Client: The target is a relaxase/mobilization nuclease domain-containing protein from Lactobacillales.

Target sequence: PTWKDQIRQAVDHTMQNPLIRDFQAFQADLKQQAVKVWERGKHLTYQLLGTNYKSRGTKLGLDYEKETIFNELASRQTQARINQQPVRTINATIDPAQSNPGRTPKLPGHSDSTASHS

Starting nanobody, numbered sequentially: QVQLQESGGGLVQAGGSLRLSCAASGSFLDFYRVGWYRQAPGKEREQVAGIFSSGTTAYADSVKGRFTISRDNDTVYLQMNSLKPEDTAVYYCAAREYDAGGSYGSYPYWGQGTQVTVSS

Modelled complex:
């Protein structure tokens, strides 16, 4: 894959993890994949660490632009706060996966499928 | 394997509207990201809109204010208003599931495409 494809793959991998909920976590996870990212105005710039290969998100595609990334991370953070509000705490043990993120972290809270066969 | 199928394309006069649909053989609840791409003859494929499972949307500058992506559990839509001749292209939906593994590229699942033709 090209060096741009390597950056795209790293960002795709990071964004598939729903626990990445703010820009600091986004930056840290990318760094573990040897990608540095920083803000410059309305743009994000990505760089393969140890190289001078860098690109703005706009040159990588819509999914890598600052607006796209920041809006999704903000949505994740809002949902996390809703799930952790004191009024919501009871529901978090039963149905935290009903929000937006993937369902793989937990089984759905309703075990109506206990009536299904084994 | 999940299959995607677009519909809603056709011939329309400039200034008109079309609504594209993308249906999955399963459910879109399992997809982390869905996008609409287009490709005109002799041009590179470009993403015009995207939607995360969260509901967060993104649009290319060329279509902002004219196109709207939306979804329900089974279908993703692209409402295209104020169409221009330069919007003429084959439109594709594409999707990426959660935890797809080491797949290269952004979207492993693609539809067959639907033609949109905007006459002047």
């Amino acid at each position: 894959p090209t060096w741009k494809d390597q950056i795209r793959q790293a960002v795709d991998h990071t964004m598939q993890n729903p626990l990445i909920r703010d820009f600091q976590a986004f930056q840290a996870d990318l760094k573990q994949q040897a990608v540095k990212v920083w803000e410059r105005g309305k743009h994000l710039t990505y760089q393969l660490l140890g190289t001078n290969y860098k690109s703005r998100g706009t040159k990588l595609g819509l999914d890598y632009e600052k607006e796209t990334i920041f809006n999704e991370l903000a949505s994740r953070q809002t949902q996390a706060r809703i799930n952790q509000q004191p009024v919501r705490t009871i529901n978090a043990t039963i149905d935290p996966a009903q929000s937006n993120p993937g369902r793989t972290p937990k089984l759905p809270g309703h075990s109506d499928s206990t009536a299904s066969h084994s | 394997q999940v299959q995607l199928q677009e519909s809603g394309g056709g011939l329309v006069q400039a200034g008109g509207s079309l609504r594209l649909s993308c249906a999955a053989s399963g459910s879109f609840l399992d997809f982390y990201r869905v996008g609409w791409y287009r490709q005109a003859p002799g041009k590179e494929r470009e993403q015009v809109a995207g939607i995360f499972s969260s509901g967060t949307t993104a649009y290319a500058d060329s279509v902002k204010g004219r196109f709207t992506i939306s979804r329900d559990n089974d279908t993703v839509y692209l409402q295209m208003n104020s169409l221009k001749p330069e919007d003429t292209a084959v439109y594709y939906c594409a999707a990426r599931e959660y935890d797809a593994g080491g797949s290269y590229g952004s979207y492993p699942y693609w539809g067959q495409g639907t033609q949109v033709t905007v006459s002047s």

Consultant: Every structure and outcome here is computed, so "stronger" and "weaker" reflect predictions rather than measured affinities.

Client: What do Y32R and Y98A do to the nanobody?

Consultant: Tyr32 in CDR1 rests on target Met15 and Gln16 and hydrogen-bonds to Met15's backbone; Tyr98 in CDR3 grazes target Gln16 and Asn100. The mutant underperforms in silico. Arg32 keeps only Gln16 and sits near target Arg76, where like charges probably repel.

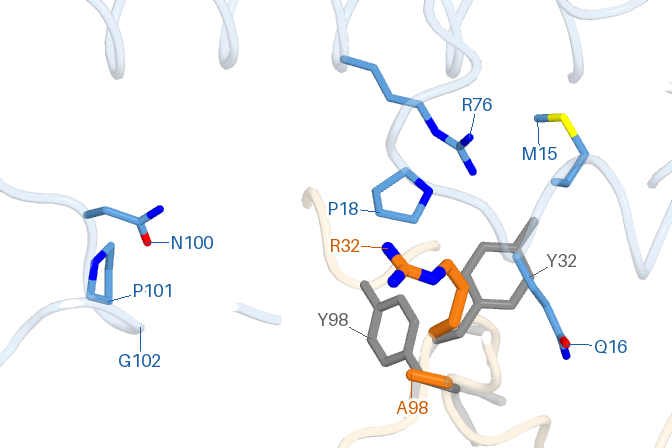
Y32R and Y98A near target Met15, Gln16 and Arg76, with old side chains gray, new ones orange and target residues blue. Here and below, any dashes link polar atoms that lie close in one sampled model; the text counts only contacts that most of the models share.

Client: And R33P with R96N?

Consultant: Arg33 forms salt bridges with target Asp12 and Asp63, while Arg96 brushes Asp12 and Gln16. The predicted effect is strongly negative. No reliable pose emerges, plausibly because two positive charges vanish beside an acidic patch.

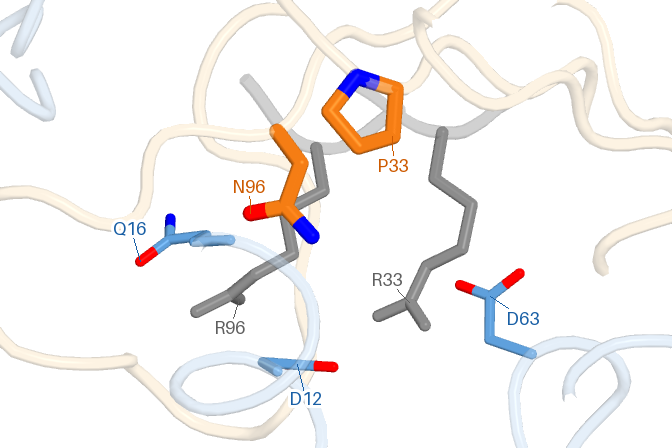
R33P and R96N with target Asp12, Gln16 and Asp63.

Client: What about R33G and Y59R?

Consultant: Arg33 holds those two aspartates; Tyr59 skims target Leu62. This is expected to be a weaker binder. Gly33 makes no lasting contact, and although the nanobody's Arg96 takes over both salt bridges in a shifted pose, it apparently cannot compensate fully.

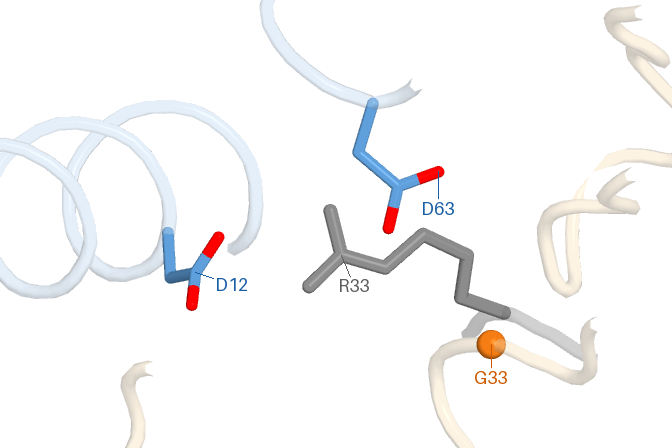
R33G with target Asp12 and Asp63.

Client: F52S and Y104G?

Consultant: Phe52 in CDR2 lies against target Thr68 and Glu72, and Tyr104 grazes target Gln9. The swaps are predicted to destabilize the complex severely. Ser52 hydrogen-bonds to Glu72, but the nanobody shifts, losing Tyr32's packing and Arg33's bridge to target Asp12. The missing ring at 52 may have braced the pose.

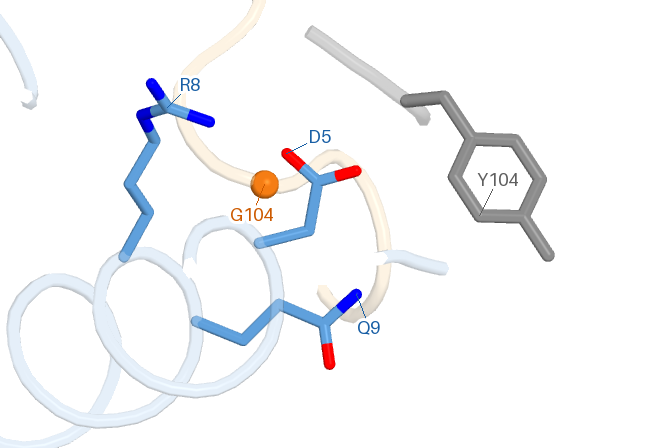
Y104G near target Asp5, Arg8 and Gln9, with the old binder overlaid on the new pose.

Client: How about T56H with G105E?

Consultant: Thr56 contacts target Asn71 and hydrogen-bonds to Glu72; Gly105 lightly meets target Gln9 and Asp12. The mutant underperforms badly in silico. His56 keeps only Asn71, and Glu105 finds no partner, perhaps repelled by Asp12.

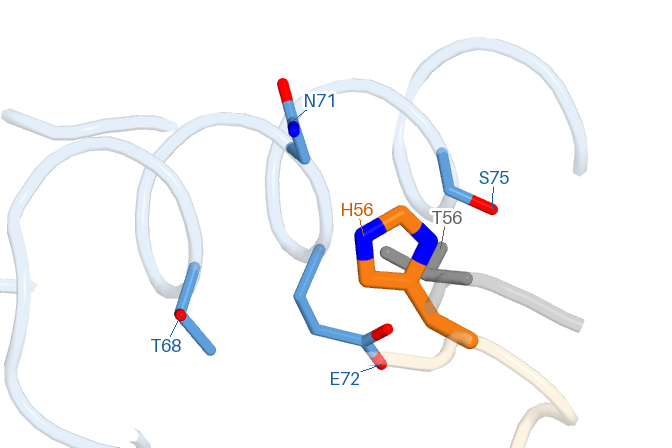
T56H with target Asn71 and Glu72.

Client: Y32L and S53A?

Consultant: Tyr32 covers target Met15 and Gln16, while Ser53 has no stable contact. The predicted effect is negative. In a shifted pose, Leu32 reaches only Gln16 and Ala53 grazes target Arg103. Losing Met15 may matter, though neither swap is isolated.

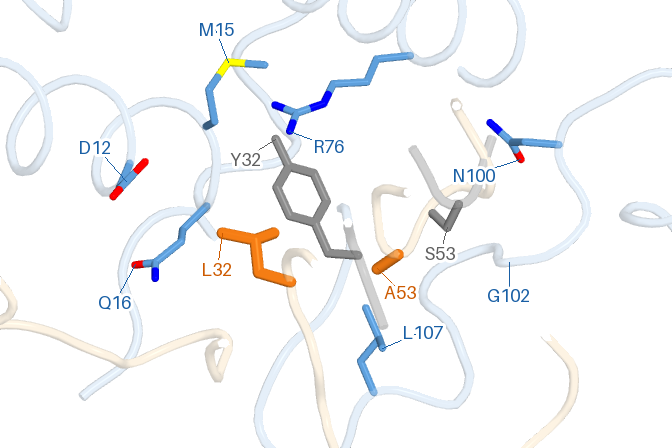
Y32L and S53A near target Met15, Gln16 and Arg76.

Client: F31N with Y107M?

Consultant: Phe31 has no lasting partner; Tyr107 hydrogen-bonds to target Asp63. A much weaker binder is expected. Neither new residue engages the target, and the nanobody's Tyr32 loses its packing. Methionine lacks the hydroxyl that probably helps anchor CDR3.

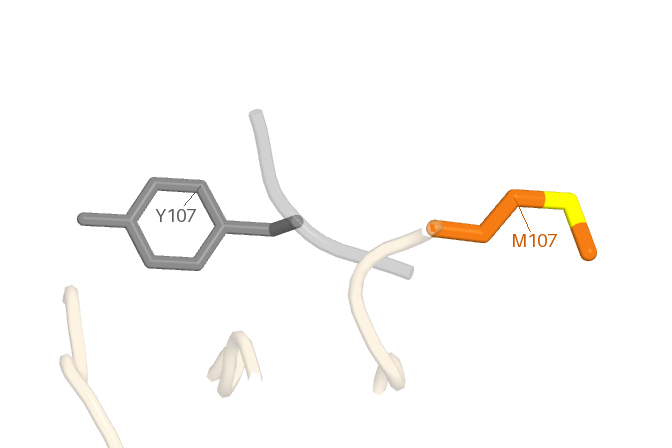
Y107M, with the old binder overlaid on the new pose and no target residue near enough to draw.

Client: What if Y32L comes with F52I?

Consultant: The original rings cover target Met15 and Gln16, and Thr68 and Glu72, respectively. The pair is predicted to destabilize the complex greatly. The pose is too uncertain to read contacts from; removing both rings may cost too much packing.

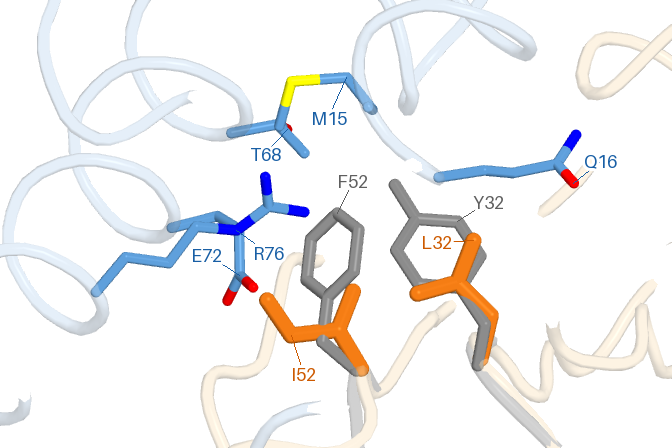
Y32L and F52I overlaid on the earlier pose, with target Met15, Gln16, Thr68 and Glu72.

Client: R33I and S54R?

Consultant: Arg33 pairs with target Asp12 and Asp63, and Ser54 hydrogen-bonds to target Glu72. The predicted effect is sharply negative. There is no dependable pose. Isoleucine cannot form salt bridges, and arginine may be too long for serine's place.

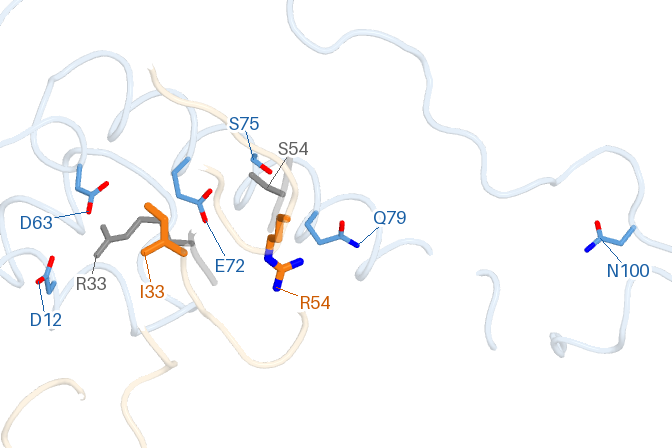
R33I and S54R with target Asp12, Asp63 and Glu72.

Client: F52Y with D99L?

Consultant: Phe52 rests on target Thr68 and Glu72; Asp99 makes a backbone hydrogen bond with target Gln16. The mutant performs about the same in silico, so the parent sequence stays. In a different pose, Tyr52 meets target Met15 and Glu72, and Leu99 meets His13 and Gln16, seemingly an even trade.

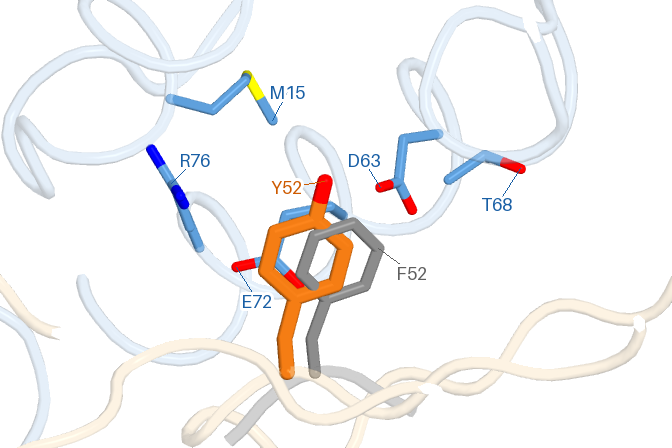
F52Y with target Met15, Thr68 and Glu72.

Client: S54K and A58V?

Consultant: Ser54 hydrogen-bonds to target Glu72, and Ala58 sits against target Leu62 and Thr68. Binding is expected to be weaker. Val58 keeps both contacts, but Lys54 only brushes target Ser75. An opposite charge apparently doesn't replace a short, well-placed hydroxyl.

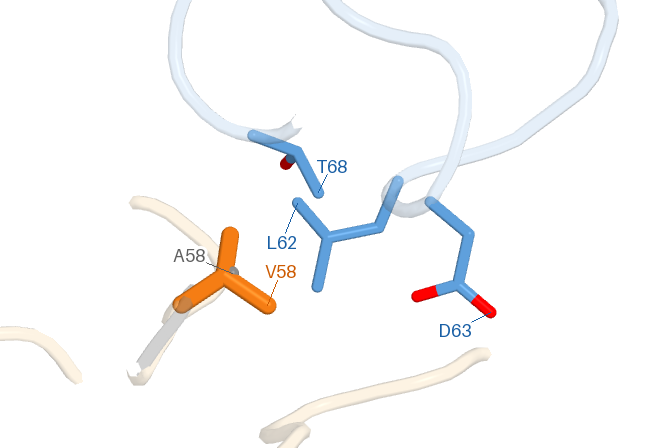
A58V with target Leu62, Asp63 and Thr68.

Client: Y98R with S106G?

Consultant: Tyr98 grazes target Gln16 and Asn100, and Ser106 hydrogen-bonds to target Tyr64. The mutant outperforms in silico and becomes the parent sequence. Arg98, Gly106 and Ser103 make backbone hydrogen bonds with target Gln16, Asp12 and Gln9, respectively. Glycine's flexibility may let CDR3 settle against the helix, though either swap could be responsible.

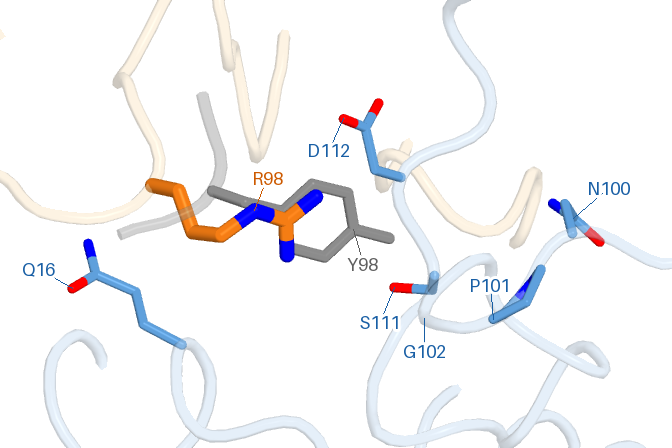
Y98R with target Gln16, Asn100 and Pro101.

Client: From that parent sequence, L29Y and Y107W?

Consultant: Leu29 has no steady partner, while Tyr107 hydrogen-bonds to target Asp63. The swaps are predicted to destabilize the complex. Tyr29 remains unengaged, Trp107 only skims Asp63, and the backbone bonds from Ser103 and Gly106 disappear. Tyrosine's hydroxyl again seems important.

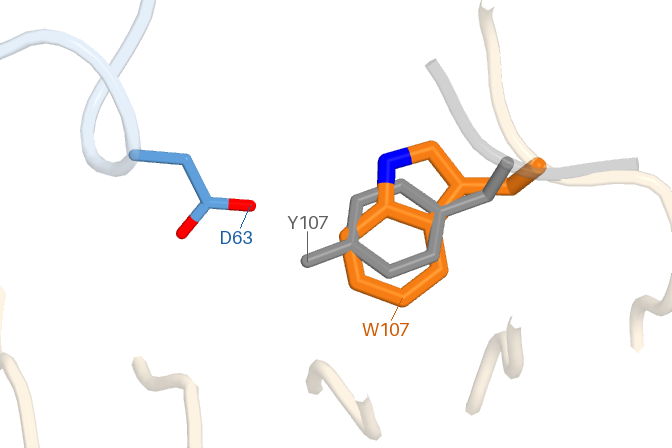
Y107W with target Asp63.

Client: Y59L and S103N?

Consultant: Tyr59 brushes target Leu62; Ser103 has its backbone bond with target Gln9. The predicted effect is neutral, and neither swap is kept. Leu59 still brushes Leu62 and Asn103 disengages, suggesting that bond is dispensable.

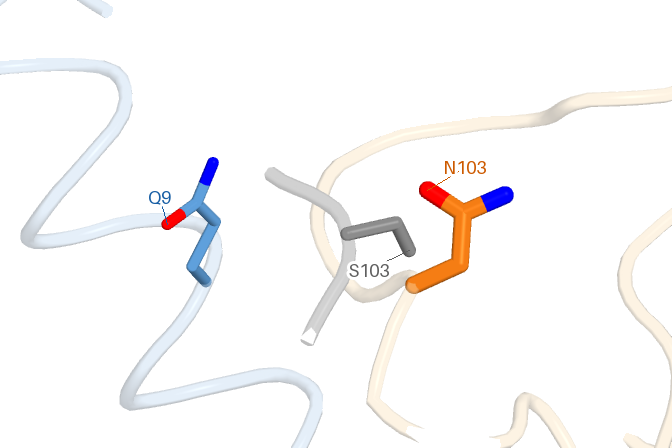
S103N with target Gln9.

Client: D30Y with T56R?

Consultant: Asp30 has no consistent contact, whereas Thr56 lies against target Asn71 and hydrogen-bonds to Glu72. This is expected to be a far weaker binder. No trustworthy pose appears. As with histidine, a bulky residue at 56 may fit poorly.

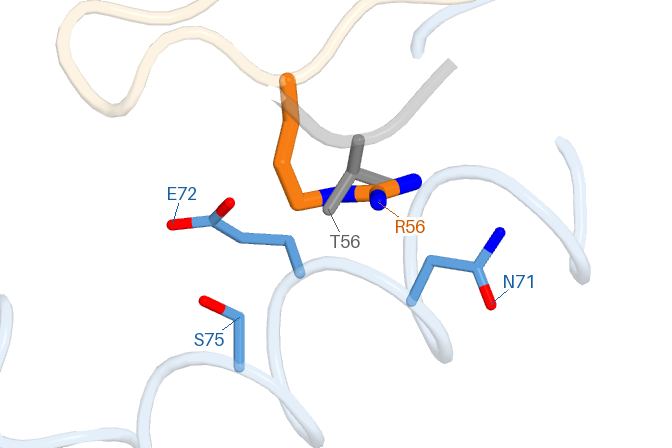
T56R with target Asn71, Glu72 and Ser75.

Client: F52L and A100G?

Consultant: Phe52 covers target Thr68 and Glu72, and the nanobody's Ala100 grazes target Gln16. The mutant underperforms in silico. Gly100 still grazes Gln16, while Leu52 keeps only Glu72, perhaps offering less surface than a ring.

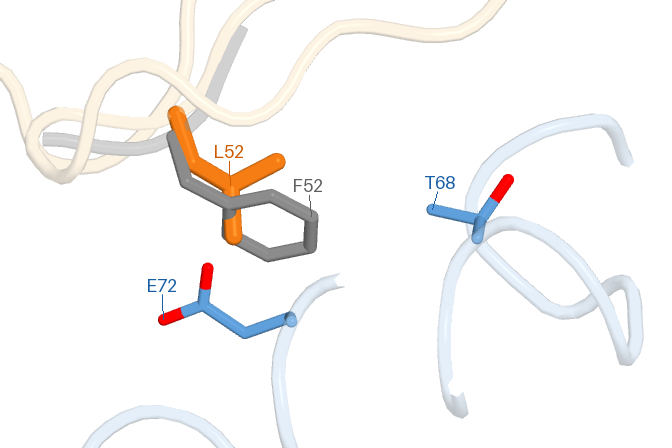
F52L with target Thr68 and Glu72.

Client: Y32T with F52H?

Consultant: Tyr32 engages target Met15 and Gln16; Phe52, target Thr68 and Glu72. The predicted effect is heavily negative. Thr32 scarcely reaches Gln16, His52 retains only Glu72, and the nanobody's Gln47, Ala58 and Gly106 lose contacts. Smaller, more polar side chains probably pack too loosely here.

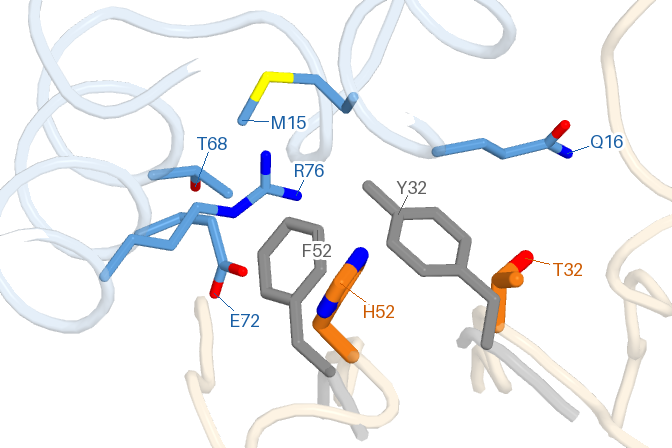
Y32T and F52H with target Met15, Gln16, Thr68 and Glu72.

Client: F52Y with G105S?

Consultant: Phe52 lies on target Thr68 and Glu72, and Gly105 lightly touches target Asp5, Arg8, Gln9, Asp12 and Tyr64. These swaps are predicted to stabilize the complex, and both enter the parent sequence. Tyr52 contacts only Glu72, so losing Thr68 is apparently tolerable. Ser105 nestles against Arg8 and Gln9, a plausible but unisolated source of the gain.

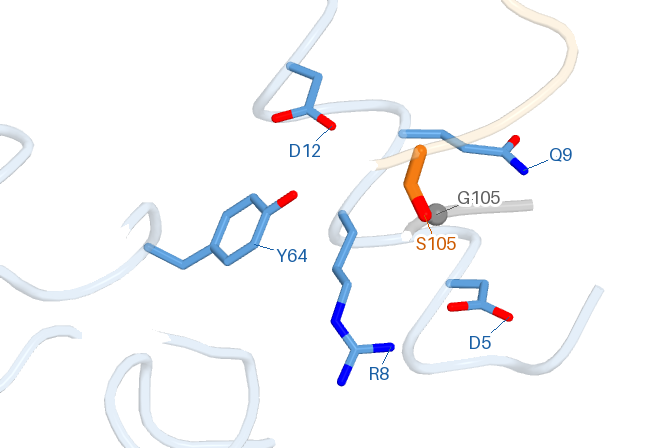
G105S with target Arg8, Gln9 and Asp12.

Client: Y32L and R98W?

Consultant: Tyr32 rests on target Met15 and Gln16 and bonds to Met15's backbone; Arg98 now only brushes Gln16. The mutant is expected to be a stronger binder and becomes the parent sequence. Leu32 holds both Met15 and Gln16 this time. Trp98 makes a backbone hydrogen bond with Gln16 and lays its broad ring against Gln16 and target Pro18. Since Y32L also appears in two poorer mutants, its value may depend on its neighbors.

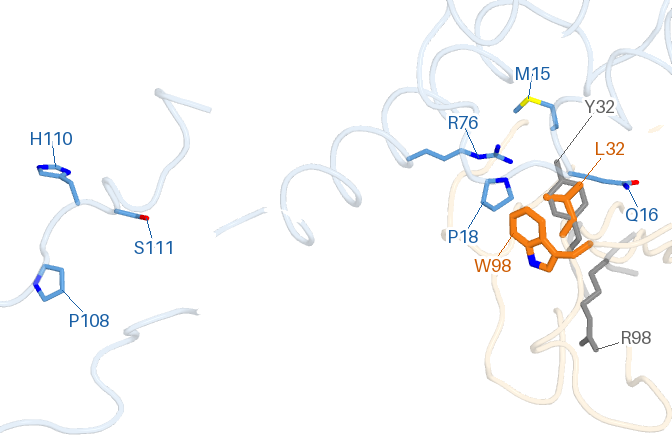
Y32L and R98W with target Met15, Gln16 and Pro18.

Client: Which design comes out best?

Consultant: That one, carrying Y32L, F52Y, Y98W, G105S and S106G. It far outperforms the start in silico, with a confidently predicted interface.

Final sequence: QVQLQESGGGLVQAGGSLRLSCAASGSFLDFLRVGWYRQAPGKEREQVAGIYSSGTTAYADSVKGRFTISRDNDTVYLQMNSLKPEDTAVYYCAAREWDAGGSYSGYPYWGQGTQVTVSS

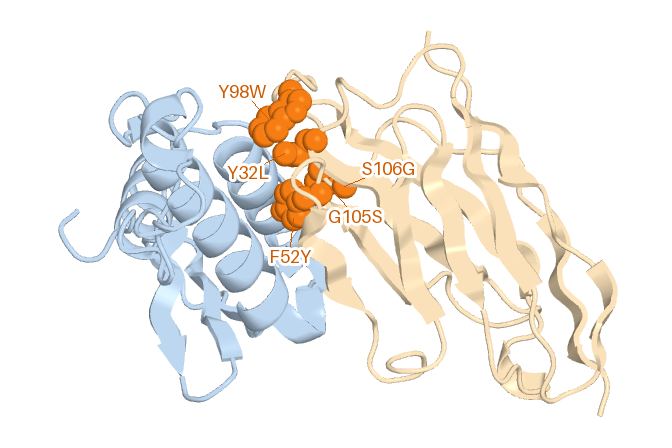
The whole final complex, target pale blue and binder pale orange, with side chains that differ from the start as orange spheres.

Client: So what does this target want from a binder?

Consultant: The predictions favor matching its acidic residues precisely. The nanobody's Arg33 bridges target Asp12 and Asp63, supported by Arg96 at Asp12, and by Tyr107 and Gln47 hydrogen-bonding to Asp63. Small hydroxyl-bearing Ser54 and Thr56 suit target Glu72, while framework Lys64 pairs with target Glu67.

They also favor packing: phenylalanine or tyrosine at 52, tyrosine or, in the right context, leucine at 32 over target Met15 and Gln16, and tryptophan at 98 against target Pro18. Small residues at 105 and 106 appear to let CDR3 lie close to the helix.

Swaps come in pairs, so individual blame is uncertain, but the predictions disfavor replacing Arg33 or Tyr107, bulky or basic residues at 54 and 56, smaller residues at 52, arginine or threonine at 32, and glutamate at 105.